User: An arginine on a strand of this target, a DUF2835 domain-containing protein, meets a nanobody through both its charged side chain and its backbone. What does the site around it ask of a binder?

Target: MPRYHLHLEISREAFLQYYSGAAAAVVARSAEGPRVRFPASALRPFVGHDGINGRFVLTVDEHNRLQSLDRVD

Starting nanobody: QVQLVESGGGMVQPGGSLRLSCAASGFTFSSYAMAWVRRAPGKGPEWVSTISSGGGSTYYADSVKGRFTISRDNAKNTLYLQMNSLKPEDTALYYCARADEVSIDGPPDGFDYWGQGTQVTVSS

Predicted complex (target, then binder):
């Protein structure tokens, strides 16, 4: 299954103000090369006091459907 | 250095078939969605078909639906286009193109590299 390594730095204020809508998307450059566009809602479990800061692995199936998003640091 | 090398073009009569190949190197092929784009003489580029990075989703321009089939072999870093029932209006230089974006539940957008192309000529 395709996997994309992302490094994310999103402040708490930016996430709550800009990405909290149901249709909001995050775009980030992956270590594998492509930019990855995915639902911001997938990041909600990882929002801390300082926002979202860390490394993540996004796993998709062969149809580009989201299988998981995991924090790896 | 990203390289995309198309092959398999040629001259064919209307109603005939051709299979195009694109050999990819210099990047992780299986991480990228791929496309075929064609350019007829005196015209701008026309998108033909796109395939997801895993190969599970395919998309076609209306003008080629039912006649062309895109496929990929990620173990061989190769993209294919099977073209059947060819028409004179399919005459063009066909390019293999790499998409720069992966969209969850959507088609890819934007192409950042393509090769030199392979000529397909359909003449009566």
């Amino acid at each position: 299954m395709p996997r994309y390594h992302l490094h994310l730095e999103i402040s708490r204020e930016a996430f709550l103000q800009y990405y909290s809508g149901a249709a909001a998307a995050v775009v980030a450059r992956s270590a594998e090369g492509p930019r990855v566009r995915f639902p911001a809602s997938a990041l909600r479990p990882f929002v801390g006091h300082d926002g979202i800061n860390g490394r993540f692995v996004l796993t998709v199936d062969e149809h580009n459907r989201l299988q998981s998003l995991d924090r790896v640091d | 250095q990203v390289q995309l090398v198309e092959s398999g073009g040629g001259m064919v009569q209307p109603g005939g078939s051709l299979r195009l190949s694109c050999a990819a190197s210099g990047f992780t092929f299986s991480s990228y969605a791929m496309a075929w784009v064609r350019r007829a003489p005196g015209k701008g580029p026309e998108w033909v078909s796109t395939i997801s990075s895993g190969g599970g989703s395919t998309y076609y321009a209306d003008s080629v639906k039912g006649r062309f089939t895109i496929s990929r072999d990620n173990a061989k870093n190769t993209l294919y286009l099977q073209m059947n029932s060819l028409k004179p209006e399919d005459t063009a230089l066909y390019y293999c193109a790499r998409a720069d974006e992966v969209s969850i539940d959507g088609p890819p957008d934007g192409f950042d590299y393509w090769g030199q192309g392979t000529q397909v000529t359909v003449s009566s």

Advisor: That arginine is target R35. The nanobody's CDR3 runs along its strand, pairing backbone to backbone, while CDR1 lies by target Y4 and P34 and CDR2 meets the loop around target E62. Numbering is sequential along each chain, with no antibody scheme. Every structure here, and every verdict on whether a change helps binding, is computed rather than measured. Each round changes the parent sequence, the best nanobody so far.

User: What does Y to D at position 32 do?

Advisor: It makes a poorer predicted binder. In the parent sequence, this CDR1 tyrosine rests against target G33 and P34, whereas the variant cannot be placed reliably. An aromatic ring suits a flat glycine and proline surface, which a short, charged side chain probably cannot cover.

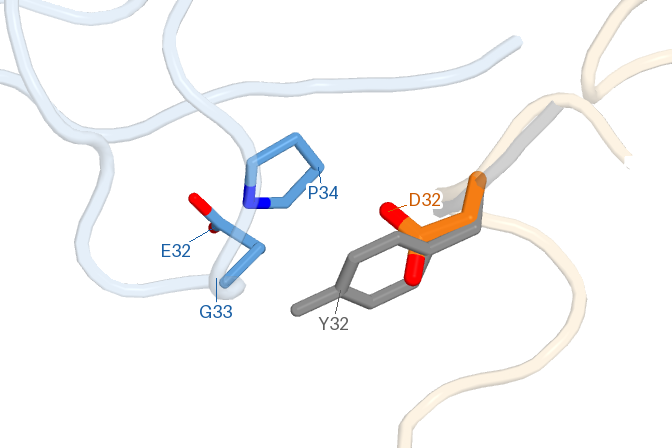
Y to D at position 32, overlaid on the parent's pose near target E32, G33 and P34, with the old side chain gray, the new one orange and target residues blue. Each close-up shows one of several predicted models, with close polar atoms joined by dashes; the text goes by what most predictions agree on, which may be fewer bonds.

User: And D to G at position 105?

Advisor: The variant is a comparable predicted binder, so the parent sequence stays. This CDR3 residue bonds to target N64 through the backbone, which glycine also does. Nearby, binder S103 gains a hydrogen bond to target N64 and binder I104 reaches target V36 and L58, without evident benefit.

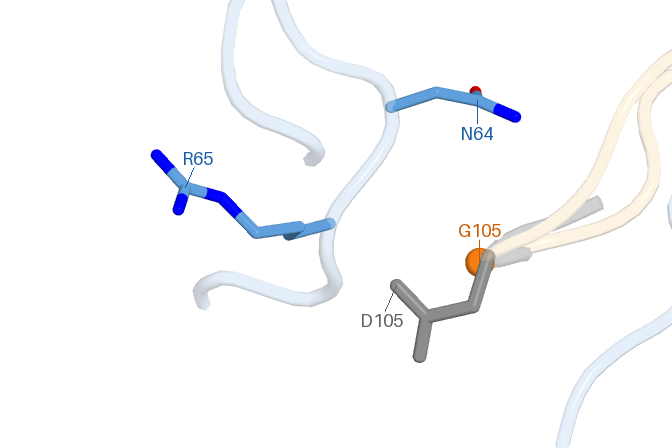
D to G at position 105, beside target N64 and R65.

User: What about Y to V at position 32?

Advisor: This is a poorer predicted binder, with an uncertain pose. Valine is nonpolar, yet does not stand in for the ring against target G33 and P34. Together with the aspartate result, that suggests the breadth of tyrosine matters.

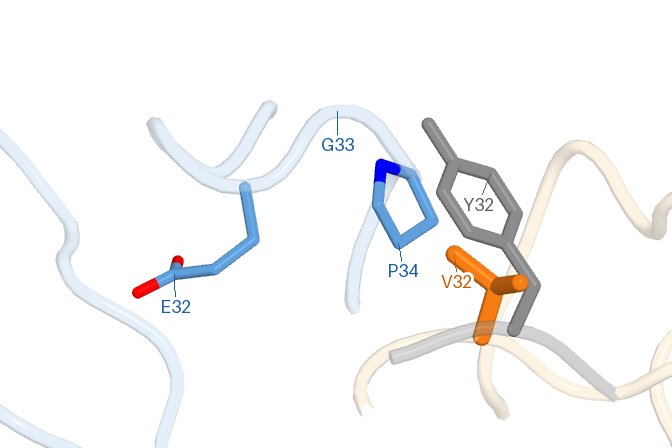
Y to V at position 32, near target E32, G33 and P34.

User: How does D to S at position 100 fare?

Advisor: It yields a similar predicted binder. Binder D100 forms salt bridges with target R29 and R35. Serine gives those up but keeps the backbone hydrogen bond with R35, so the charge here appears dispensable.

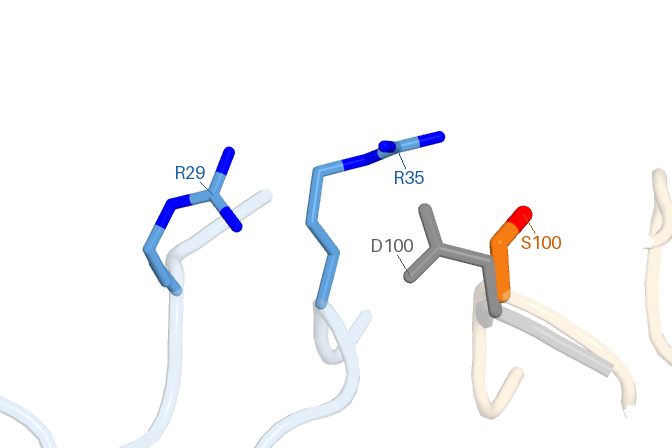
D to S at position 100, with target R29 and R35.

User: And E to Y at position 101?

Advisor: The result is a poorer predicted binder. Binder E101 lies against target R35 and R37 and forms salt bridges with them; with tyrosine, no dependable arrangement emerges. A negative charge between these arginines seems to matter more than the one next door.

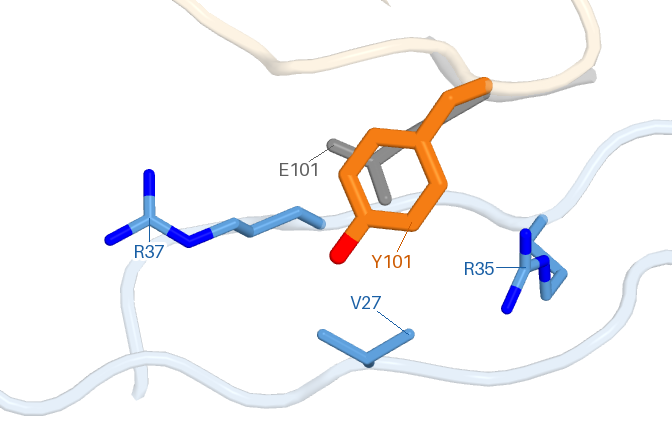
E to Y at position 101, with target V27, R35 and R37.

User: What happens with D to E at position 100?

Advisor: As a predicted binder, it is level with the parent sequence. Glutamate keeps the backbone bond and salt bridge to target R35 but loses R29, while binder I104 picks up target V36 and L58. Aspartate, serine and glutamate all share that backbone bond, which may be this position's main contribution.

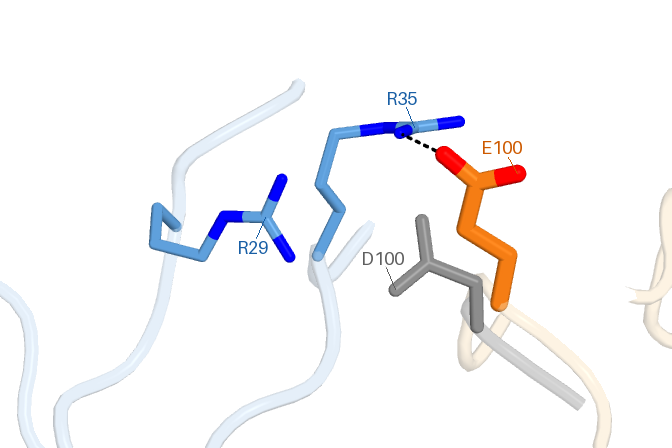
D to E at position 100, with target R29 and R35.

User: What about S to L at position 103?

Advisor: It is neither a better nor a poorer predicted binder. The serine only grazes target R37 and N64. Leucine settles against R37, but binder I104 loses contact with target P39, so gain and loss may cancel.

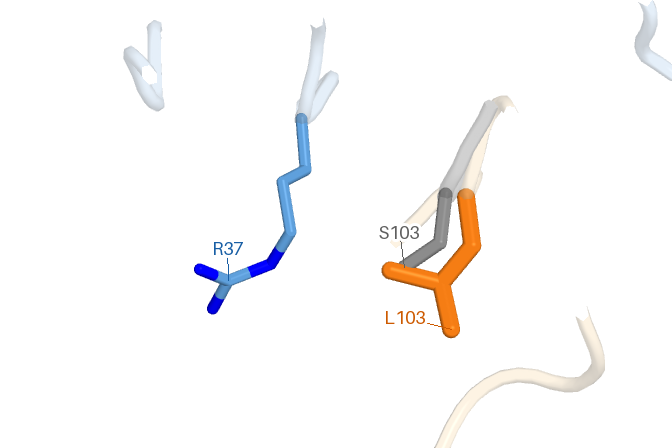
S to L at position 103, beside target R37.

User: In CDR2, what does S to R at position 52 do?

Advisor: That round gives a poorer predicted binder. The small serine hydrogen-bonds to the backbone of target E62, and the arginine variant has no trustworthy pose. Arginine may be too bulky this close to the loop, even with an acidic residue nearby.

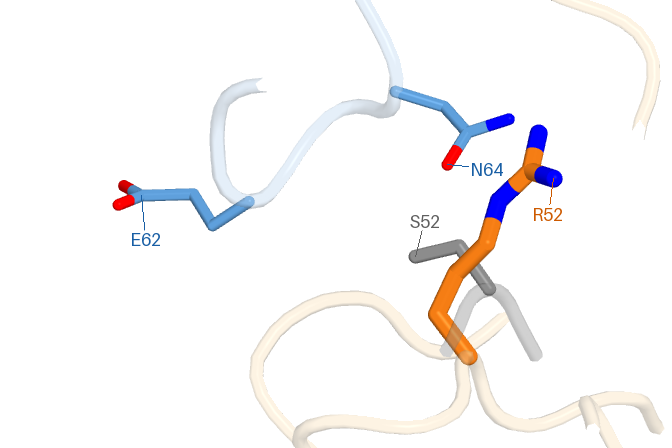
S to R at position 52, near target E62 and N64.

User: And V to W at position 102?

Advisor: Tryptophan makes a far poorer predicted binder. Binder V102 nestles against target Y4 and P34 while its backbone pairs with R35 and R37. The variant cannot be positioned with confidence, plausibly because the large ring does not fit and forces the paired strands apart.

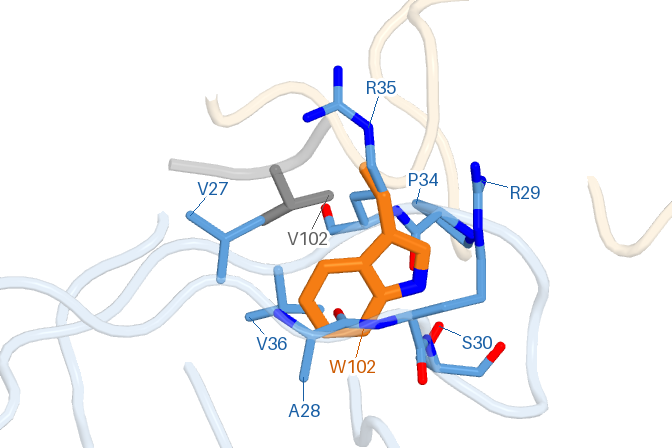
V to W at position 102, overlaid on the parent's pose near target P34, R35 and V36.

User: How about G to K at position 54?

Advisor: This is an equivalent predicted binder. Glycine hardly reaches target E62, whereas lysine lies against both P2 and E62. However, binder S31 and S53 lose their hydrogen bonds to target Y4, perhaps offsetting the new contact.

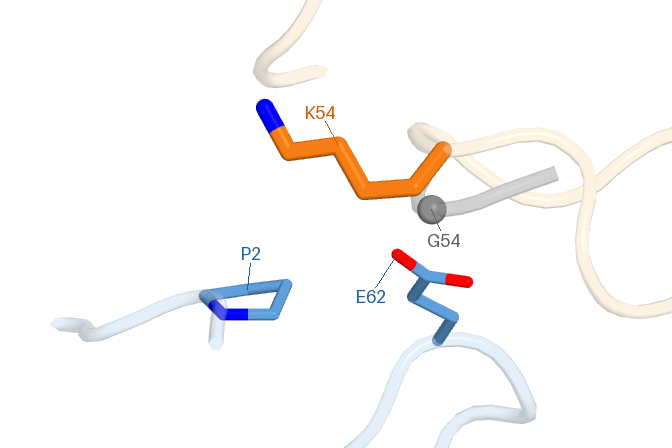
G to K at position 54, with target P2 and E62.

User: And S to T at position 31?

Advisor: It is much the same as a predicted binder. The backbone hydrogen bond to target Y4 survives, and packing shifts from target P34 to E32, apparently an even trade.

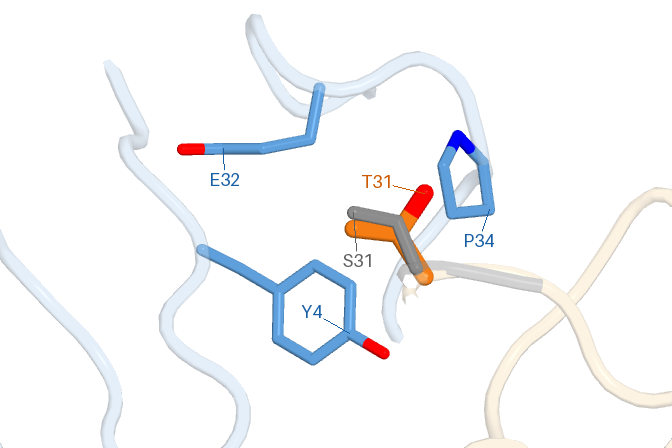
S to T at position 31, with target Y4, E32 and P34.

User: What does I to V at position 104 do?

Advisor: It makes a better predicted binder and becomes the parent sequence. Valine retains isoleucine's backbone bond with target R37 and its packing against F38, P39 and L66, and adds L58. The shorter side chain may sit more comfortably in this hydrophobic patch. The L58 contact alone is an unlikely explanation, since isoleucine reaches it in some variants without benefit.

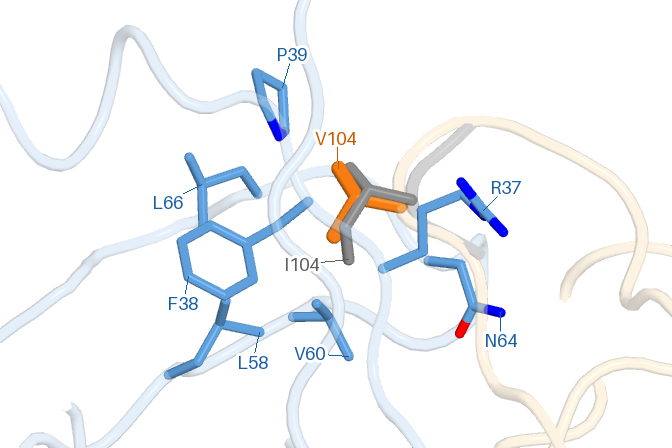
I to V at position 104, among target R37, F38, P39, L58 and L66.

User: On that parent sequence, what about V to W at position 102?

Advisor: The variant is again a far poorer predicted binder. Valine's fit against target Y4 and P34 and its strand pairing give way to an unresolved pose. Shortening binder residue 104 apparently makes no room for tryptophan.

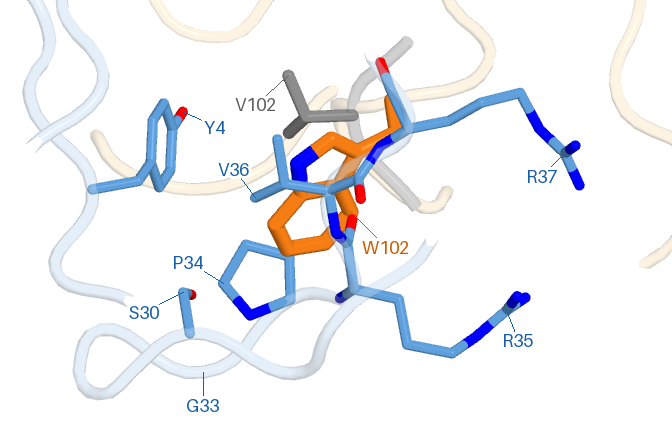
V to W at position 102, overlaid on the parent's pose near target Y4, P34, R35 and R37.

User: And S to V at position 103?

Advisor: This is a better predicted binder, and the change is carried forward. Where serine only brushes target R37 and N64, valine leans on R37. Leucine does too, but at the cost of a neighboring contact. Valine's branching near the backbone favors an extended strand, which may explain the difference, although the leucine variant has a different parent sequence.

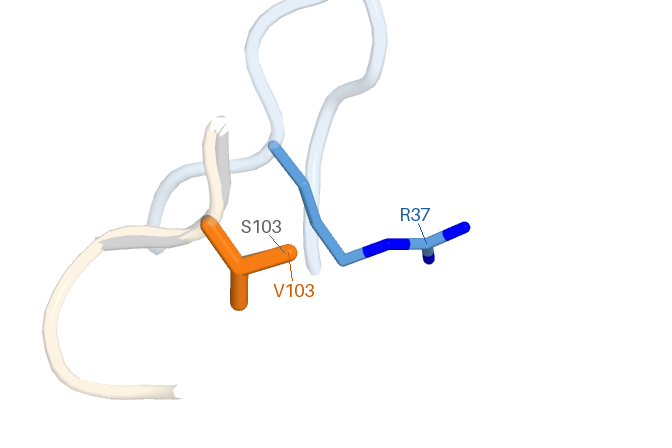
S to V at position 103, beside target R37.

User: How does V to I at position 102 fare?

Advisor: Isoleucine gives a poorer predicted binder. Like valine, it touches target Y4 and P34 and pairs with R35 and R37, so the contacts do not explain the drop. The space may be too snug for an extra carbon.

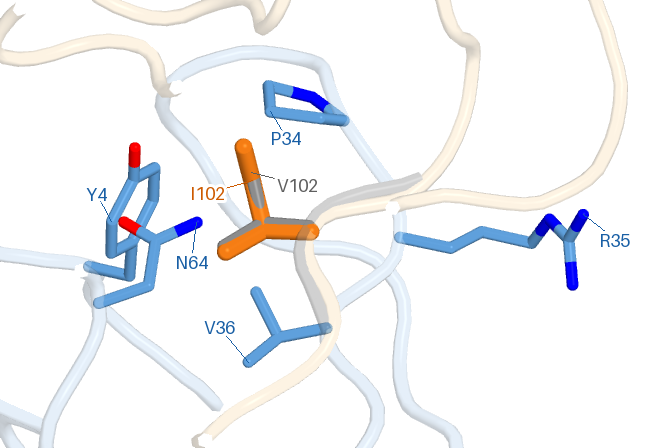
V to I at position 102, near target Y4, P34 and R35.

User: And V to K at position 102?

Advisor: That is a far poorer predicted binder, with no reliable placement. Lysine brings length and charge to the spot where valine meets target Y4 and P34. It would probably be costly to bury, especially near target R35 and R37.

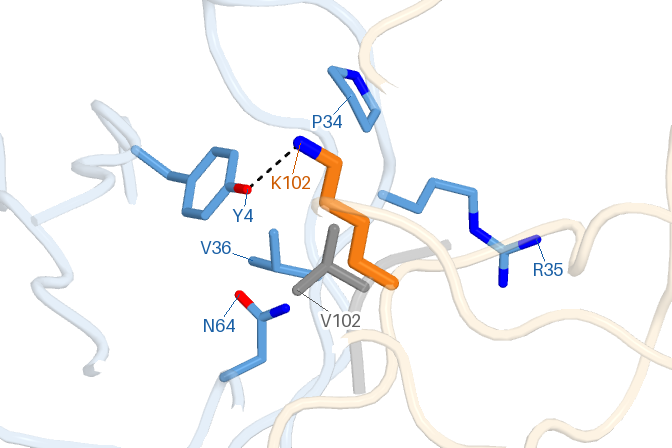
V to K at position 102, near target Y4, P34 and R35.

User: What about G to D at position 54?

Advisor: It makes a far poorer predicted binder. Glycine sits at the fringe of target P2 and E62, and the aspartate variant's pose is unclear. Because lysine is tolerated in an earlier parent sequence, repulsion from E62 is a likelier cause than size.

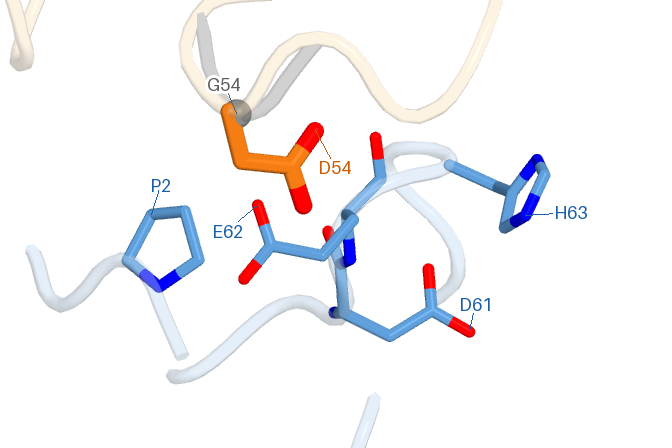
G to D at position 54, overlaid on the parent's pose near target P2, D61, E62 and H63.

User: What does S to K at position 57 do?

Advisor: The variant is a better predicted binder and takes over as the parent sequence. Serine touches target H63 and hydrogen-bonds to its backbone. Lysine still touches H63 but instead pairs backbone to backbone with E62. Binder S52 gains packing against target N64 and binder V103 a hydrogen bond to it, while binder G56 loses its bond to H63. The benefit may come from reseating against this loop, as no salt bridge appears.

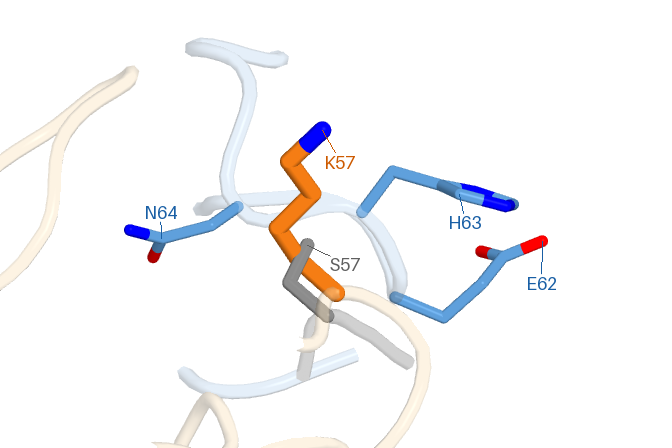
S to K at position 57, with target E62, H63 and N64.

User: And K to T at position 57?

Advisor: Threonine makes a poorer predicted binder, so lysine stays. The serine-like pattern returns: binder T57 and G56 hydrogen-bond to target H63, position 57 loses its backbone bond with target E62, and binder S52 no longer rests on target N64. This supports the idea that the arrangement seen with lysine suits the loop better.

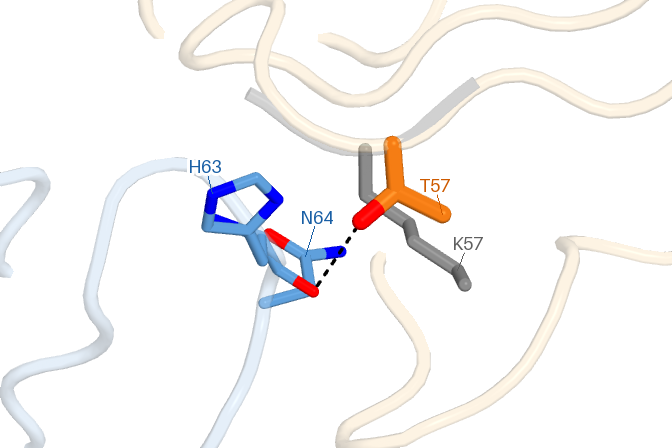
K to T at position 57, with target H63 and N64.

User: Which design ranks highest overall?

Advisor: The one combining S to K at position 57, S to V at position 103 and I to V at position 104. It is a far better predicted binder than the start, with a confidently modelled interface.

Its sequence: QVQLVESGGGMVQPGGSLRLSCAASGFTFSSYAMAWVRRAPGKGPEWVSTISSGGGKTYYADSVKGRFTISRDNAKNTLYLQMNSLKPEDTALYYCARADEVVVDGPPDGFDYWGQGTQVTVSS

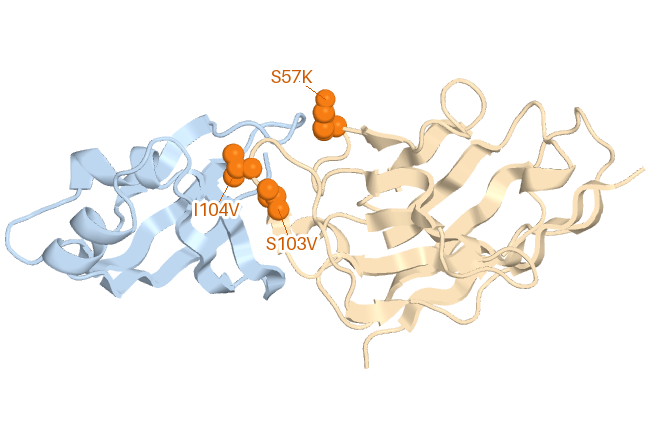
The whole final complex, with the target pale blue, the binder pale orange and side chains that differ from the start as orange spheres.

User: So what does this target want from a binder?

Advisor: The predictions favor a CDR3 that pairs its backbone with target R35 and R37 and carries compact, branched, nonpolar side chains: V102 against target Y4 and P34, V103 against R37, and V104 against F38, P39 and L66. Around that core, they favor acidic binder E101 between the target's arginines, aromatic binder Y32 over target G33 and P34, and a small S52 with K57 from the binder against the target's E62 to N64 loop.

Binder positions 31, 100 and 105, which hydrogen-bond through their backbones, tolerate the changes tried. The predictions disfavor losing the ring at 32, swapping the acid at 101 for tyrosine, arginine at 52 and small hydroxyl side chains at 57. They also count against every larger side chain tried at 102, with the heaviest penalties for tryptophan or lysine there and for aspartate at 54.